# Minibinder mutations at the surface of a HAD-IIB family hydrolase

The target was a HAD-IIB family hydrolase from a Bacillota bacterium, possibly a single domain of the protein. The site combined two helical stretches, bearing aromatic, aliphatic and polar side chains, with neighboring loops. All structures and effects on binding were computed, not measured.

Target sequence: MVSILCDVDGCLVPGRGEMWDFAGLSELAERNHSREFTFALCSSRPAPFLEAVARQLLISDYCICENGALLYHPLTKEAILNPIIPQDFFKEQENIHRILEEIIGGKEIVVEVGKSYTFSVNTINPELLPEIEPVIEERLAEAPIDISKSSRSIEIVPRGINKAEGVQFWCEITNTDPDRVLAIGDTDNDLPMFSAAARSAAPANCSELVRSSVDYVSEYPMVRGVLDIYVKAKTIMD

Starting 79-residue minibinder: MEIDLLAIARSTPEGRKKLEKYGKKFEELEKELKKENPGFFDYEEFTVKAMSIVNSDPDWQPESRKVRFGILQEILKKY

Structure prediction before any mutation:
Amino acid sequence: MVSILCDVDGCLVPGRGEMWDFAGLSELAERNHSREFTFALCSSRPAPFLEAVARQLLISDYCICENGALLYHPLTKEAILNPIIPQDFFKEQENIHRILEEIIGGKEIVVEVGKSYTFSVNTINPELLPEIEPVIEERLAEAPIDISKSSRSIEIVPRGINKAEGVQFWCEITNTDPDRVLAIGDTDNDLPMFSAAARSAAPANCSELVRSSVDYVSEYPMVRGVLDIYVKAKTIMD
Amino acid sequence: MEIDLLAIARSTPEGRKKLEKYGKKFEELEKELKKENPGFFDYEEFTVKAMSIVNSDPDWQPESRKVRFGILQEILKKY
Repeated sequence: MVSILCDVDGCLVPGRGEMWDFAGLSELAERNHSREFTFALCSSRPAPFLEAVARQLLISDYCICENGALLYHPLTKEAILNPIIPQDFFKEQENIHRILEEIIGGKEIVVEVGKSYTFSVNTINPELLPEIEPVIEERLAEAPIDISKSSRSIEIVPRGINKAEGVQFWCEITNTDPDRVLAIGDTDNDLPMFSAAARSAAPANCSELVRSSVDYVSEYPMVRGVLDIYVKAKTIMD
Repeated sequence: MEIDLLAIARSTPEGRKKLEKYGKKFEELEKELKKENPGFFDYEEFTVKAMSIVNSDPDWQPESRKVRFGILQEILKKY
């Protein structure tokens, strides 16, 4: 049986402020209800966000939350913390948050609400991120974290946490053979997820680097691309 | 074959009644989120909380899944 691990932003839903394709999501929910494949989410988003999406999509397996820091089951509500998170991270968590708030104070920048073990520094004005990134790196240089960036956010995670580790942890917890995993993503921050999966695919809106890296690129964007990949999953896995 | 979710949501008195009910609930949710983060509205956070409100309603029947998608689509398009 194929296990599909799918990113949310840019794959199932558009960028910020854009209307979601509820007709496409409805079709994907019907396919998940038939349970031809395992389908689960792998995202930087926190568990409450992913629970809402997963329940809407009739997903019945653990989802990878907060870039692999946490697994969360949308039906049983079980949460499993990734044991590789450094113990020092928990001691530093409040201090990291305080430092981030000091850096962003008085700016059109926020630390995303609802994250339990990671931090996302977001803004509607992405040109502000290059200004603050070096300050964050300097101020958190001694913290047990890794920092990555996208066009819209700076992601701060416990050291060792990334989507590749998240997929590996997910496979262990679910007793899934990694050779049966198909990963779906659209941006460069999904490259770790692809590296941990046997095969990878992307919707049409993916980055040029993702397009050149994955095994299959759909001609359809976002959730329509995910539906295309879903019906072709067995072929892609051959 | 594209599903017309608006037609489904509007096709019954129950669907129309729920459109009004959730329209009011989503307005309240919008106000709560704007209060928590003045000057920054997270549309995606709003959307997933709206989905949770609709999906947690115990009055839904099994065959109403498409109606729920229609209600979400109709109400959220104004935001």

In the starting model, binder helix 3 lay against target Trp20, Phe49 and Ala52, while helix 4 covered target Met19, Phe22 and nearby residues. Each design was made from, and compared with, the highest-ranked sequence so far, called the working design. All mutations were in the binder.

## Helix 3 and the N-terminal half

D42V/E44W ranked far lower than the starting design. Binder Asp42, in a loop, and Glu44, in helix 3, had both formed salt bridges with target Arg16, and Glu44 had also hydrogen-bonded to the backbone of target Gly17. The variant could not be placed reliably, perhaps because two hydrophobic side chains now faced a positive charge.

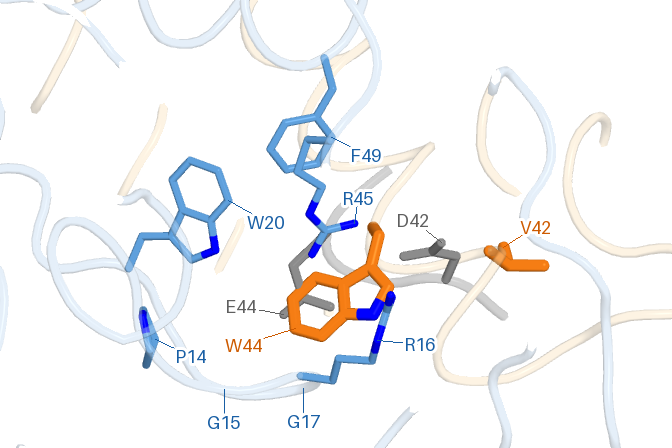
D42V/E44W overlaid on the starting pose near target Arg16, Gly17 and Phe49, with old side chains in gray, new ones in orange and target residues in blue. The close-ups each come from a single predicted structure, whose polar contacts are dashed; the text counts only contacts that most of the models share.

L5P/F40N caused a large predicted loss. Leu5 in binder helix 1 had touched target Phe22 and Ala23, and the binder's loop residue Phe40 had rested on target Val110 and Ile124. No dependable binding mode emerged. Proline can disrupt a helix and asparagine offers little hydrophobic surface, so either could have contributed.

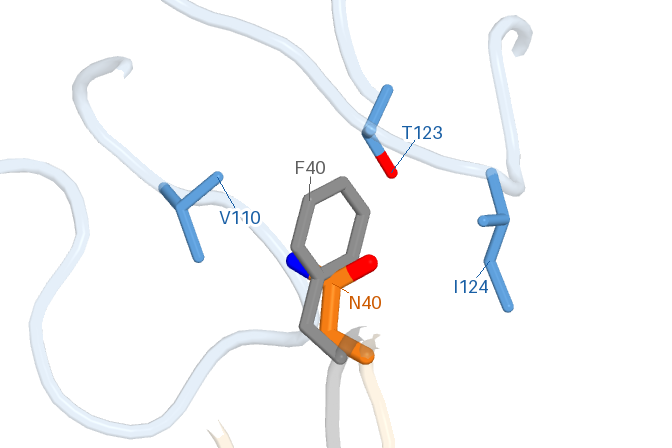
F40N overlaid on the starting pose beside target Val110, Thr123 and Ile124.

With Y43K/M51L, predicted affinity was lower. Both helix 3 positions kept their partners: target Gly17 for Lys43, and target Trp20, Ala52 and Gln56 for Leu51. Binder Phe40 lost its contacts and Glu44 shifted, but similar changes later accompanied a gain, so the contacts did not explain the result.

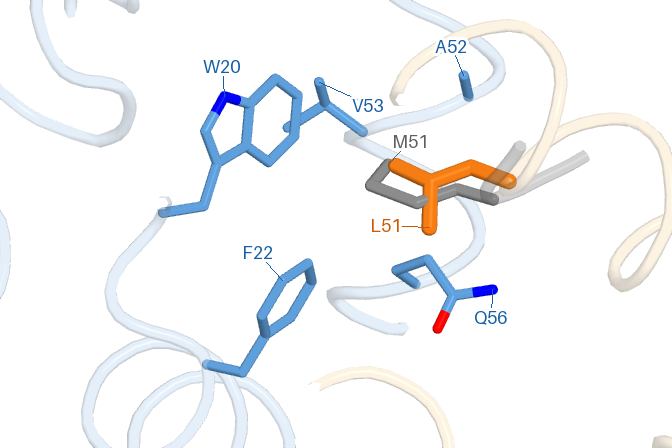
M51L among target Trp20, Ala52, Val53 and Gln56.

E2A also ranked lower. Glu2, in the binder's N-terminal loop, had formed a salt bridge with target Arg224, whereas alanine made no lasting contact. The bridge from binder Arg65 to target Glu30 disappeared too. This single mutation suggested that the peripheral charge helped hold the starting pose.

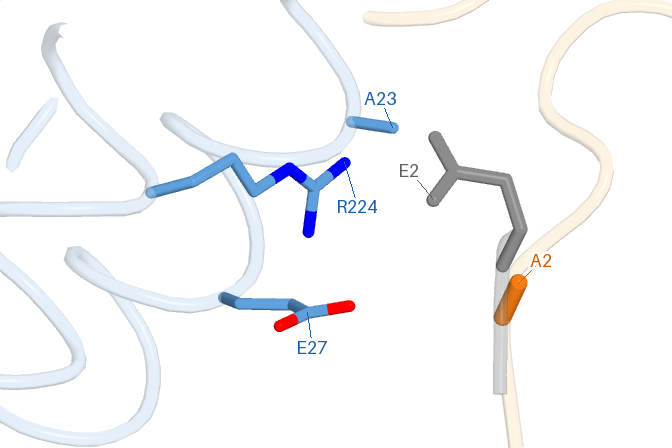
E2A near target Ala23, Glu27 and Arg224.

The modelled interface deteriorated with E44F/L72M. Binder Phe44 gave up the glutamate's salt bridge and hydrogen bond to lie among target Val8, Asp9, Val13, Trp20, Arg45 and Phe49. Met72 in helix 4 touched target Phe22, as leucine had. The ring's wider contact may not have repaid the lost polar bonds, especially as binder Val48 left target Trp20 and Ala52.

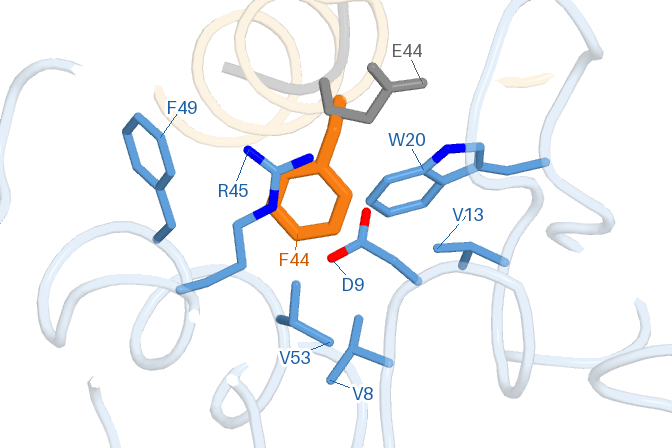
E44F surrounded by target Asp9, Val13, Trp20, Arg45 and Phe49.

For L5Y/F40L, predicted binding was much weaker. The model gave no trustworthy placement to replace the contacts of binder Leu5 with target Phe22 and Ala23, or of Phe40 with target Val110 and Ile124. Tyrosine may have been too bulky at position 5, although the two mutations were not separated.

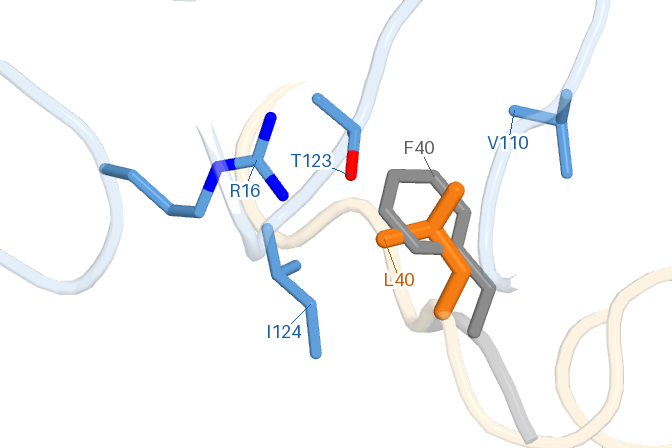
F40L near target Arg16, Val110, Thr123 and Ile124.

## The two ends of the helical face

R65L produced a predicted gain and became the working design. Arg65 in binder helix 4 had formed a salt bridge with target Glu30 and touched target Leu58. Leucine lay against target Ala29, Glu30 and Leu58, suggesting that this partly nonpolar patch suited a compact hydrophobic group better than a charge. Elsewhere, binder Phe40 left the target, and Glu44 paired with target Arg45 while approaching the like-charged Asp9.

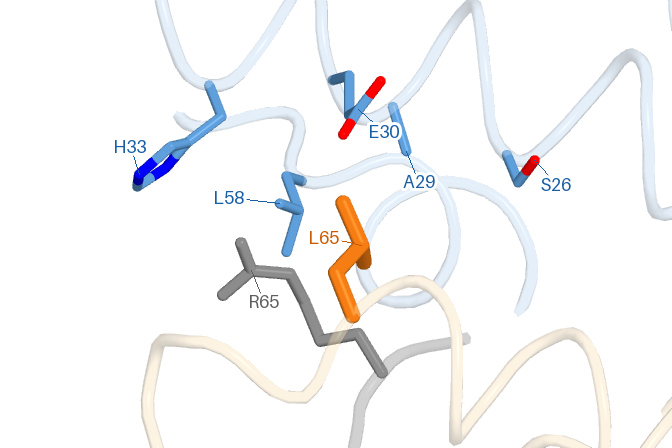
R65L beside target Ala29, Glu30, His33 and Leu58.

Adding Y43R/R68V improved the modelled interface, and both mutations were carried forward with Leu65. Binder Tyr43 had lain along target Gly17, Glu18 and Met19; arginine instead hydrogen-bonded to the Glu18 backbone. In helix 4, Arg68 had lacked a stable partner, and valine only grazed target Gln56. Binder Thr47, Val54 and Asn55 gained contacts, while Val48 and Met51 left target Trp20. The gain could have come from the new hydrogen bond, the removal of an unpaired charge, or both.

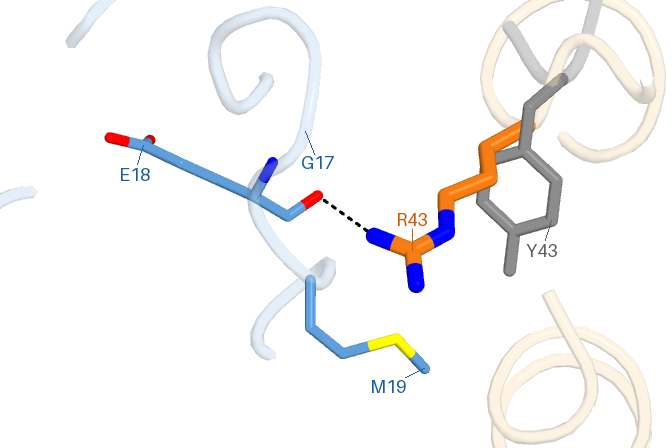
Y43R alongside target Gly17, Glu18 and Met19.

## Helix 4 and its neighbors

K66R/F69L ranked far below the working design. Binder Arg66 preserved the lysine's salt bridge with target Glu30. Binder Phe69, however, had spanned target Phe22, Leu25, Ser26 and Gln56, and leucine reached only Phe22 and Ser26. Underfilling this space was the likelier cause, although the Arg43 hydrogen bond was also lost.

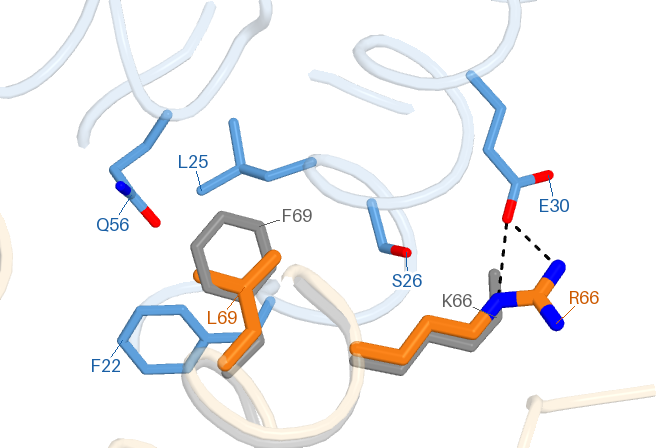
K66R/F69L facing target Phe22, Leu25, Ser26, Glu30 and Gln56.

Predicted affinity was much lower with I3F/L76F. Ile3 in the binder's N-terminal loop had brushed target Ala23, while phenylalanine found no consistent partner. Binder Phe76 kept the leucine's contacts with target Met19 and Phe22 and added Trp20. Binder Arg43 lost its hydrogen bond, possibly because the larger ring disturbed that target loop.

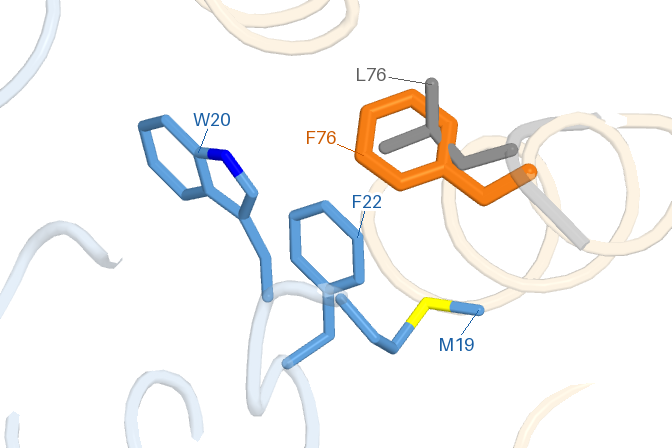
L76F against target Met19, Trp20 and Phe22.

L76N left predicted binding essentially unchanged and was not retained. Asparagine, close to leucine in size, still touched target Met19 and Phe22, so position 76 apparently did not require a hydrophobic residue. Binder Arg43 again lost its hydrogen bond, though it stayed against target Glu18, indicating that this bond alone was unlikely to explain the preceding losses.

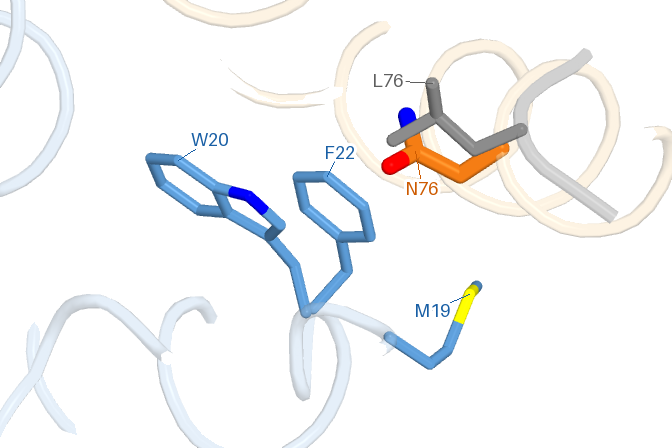
L76N next to target Met19, Trp20 and Phe22.

V54Q/F69W brought a large predicted loss. Gln54 in binder helix 3 replaced the valine's nonpolar contact with target Gln56 by a hydrogen bond. Binder Trp69 also hydrogen-bonded to Gln56, kept the phenylalanine's partners and added target Ala29, while binder Met51 moved off target Val53. The added contacts did not account for the loss; crowding around Gln56 was one possibility.

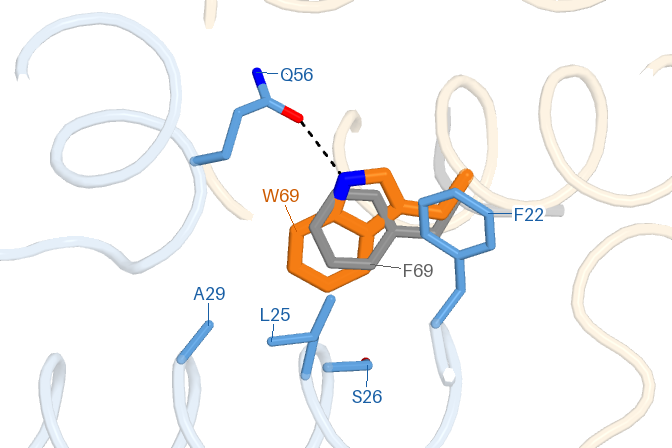
F69W among target Phe22, Leu25, Ser26, Ala29 and Gln56.

## Helix 3 and the preceding loop

F40V ranked about level with the working design and was not kept. Neither phenylalanine nor valine at this binder loop position made sustained contact with the target. The ring therefore seemed dispensable in this pose, though that did not settle its role in the starting one.

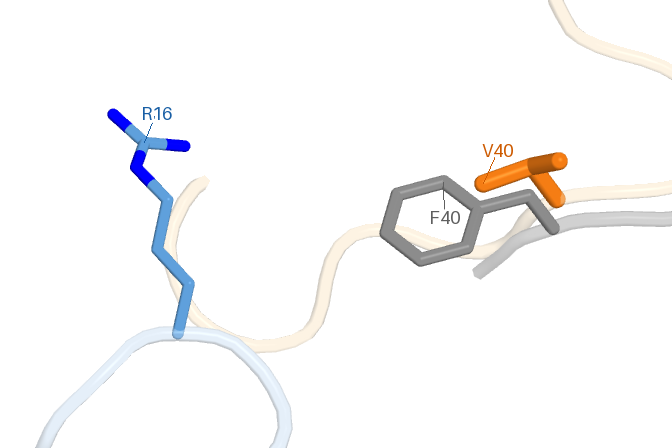
F40V in the vicinity of target Arg16.

With T47F/V68L, the modelled interface deteriorated sharply. Binder Thr47 had touched target Trp20 and Phe22, whereas phenylalanine reached Trp20, Ala52 and Val53. Leu68, like valine, only skimmed target Gln56. Binder Met51, Val54 and Asn55 each lost an interaction with the target helix, suggesting that the new ring wedged helix 3 away from it.

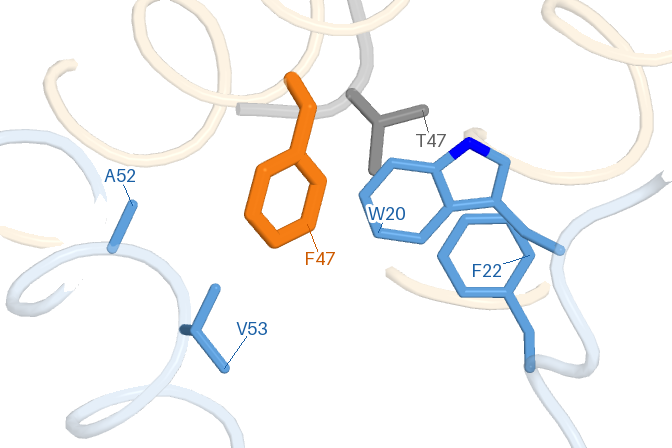
T47F among target Trp20, Phe22, Ala52 and Val53.

Predicted binding was far weaker for E44L/S52Y. Binder Glu44 had paired with target Arg45 and touched Phe49, and binder Ser52 had made marginal contact with target Ala52. The variant's position on the target was uncertain. Any relief of repulsion from target Asp9 may have been outweighed by the lost salt bridge or the tyrosine's bulk.

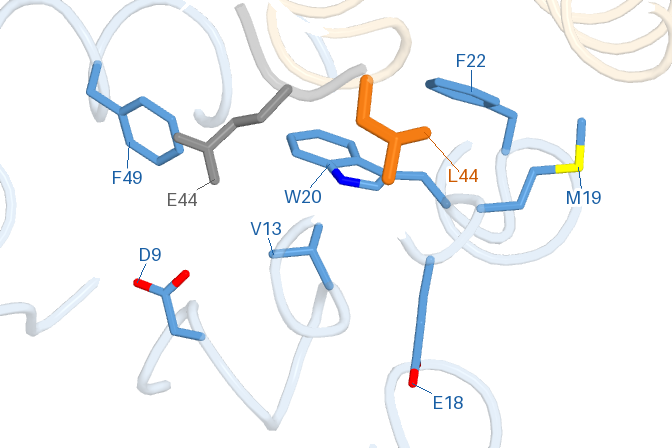
E44L near target Asp9, Val13, Trp20 and Phe49.

## The C-terminal end of helix 4

Q73R/L76Y ranked lower. Binder Gln73 had touched target Met19 and Phe22, but arginine retained only Phe22. Binder Tyr76 kept both of the leucine's partners and added a contact and hydrogen bond with target Trp20, while binder Arg43 lost its bond to the target backbone. As with phenylalanine, a ring at position 76 may have been too large, though neither was tested alone.

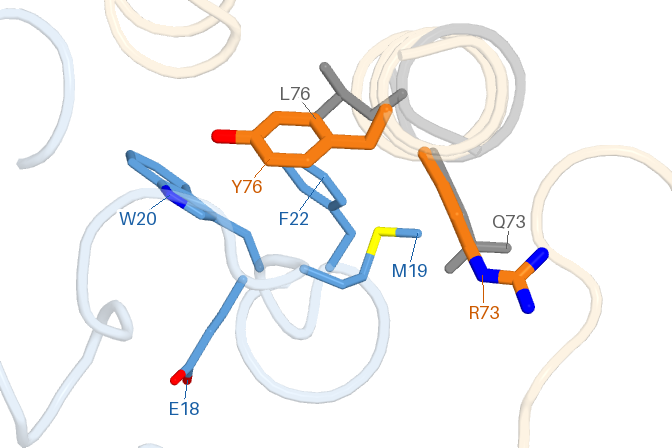
Q73R/L76Y beside target Glu18, Met19, Trp20 and Phe22.

## The whole interface

The best design overall carried Y43R/R65L/R68V. It ranked far higher than the start, and its interface was predicted with confidence.

Final sequence: MEIDLLAIARSTPEGRKKLEKYGKKFEELEKELKKENPGFFDREEFTVKAMSIVNSDPDWQPESLKVVFGILQEILKKY

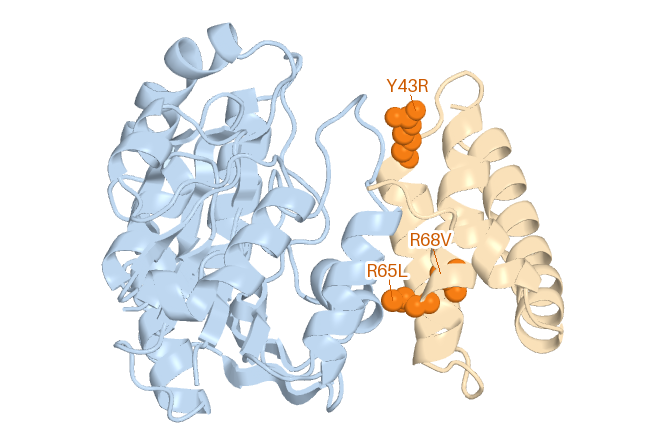
The final complex, with the target in pale blue, the binder in pale orange and the side chains that differ from the start as orange spheres.

The predictions favored close-fitting side chains on binder helices 3 and 4. Phe69 sat centrally and, with binder Leu5, Thr47, Leu72, Gln73 and Leu76, surrounded target Phe22. Binder Met51, Val54 and Asn55 engaged target Gln56, while Trp60 and Pro62 covered target Leu58. The clearest preference was for leucine over arginine at position 65, beside target Ala29, with binder Lys66 supplying the charge for target Glu30.

At the other end, the models favored an acid at binder position 44 near target Arg45, and arginine at 43 together with valine at 68. Glu2 was worth keeping in the starting pose, although its salt bridge was absent from the final interface. Position 40 tolerated valine, and position 76 tolerated asparagine.

On the evidence of paired mutations, the predictions argued against hydrophobic residues at 44, rings at 47 or 76, proline or tyrosine at 5, and shrinking or enlarging Phe69. Extra contacts from bulkier side chains repeatedly failed to raise predicted affinity.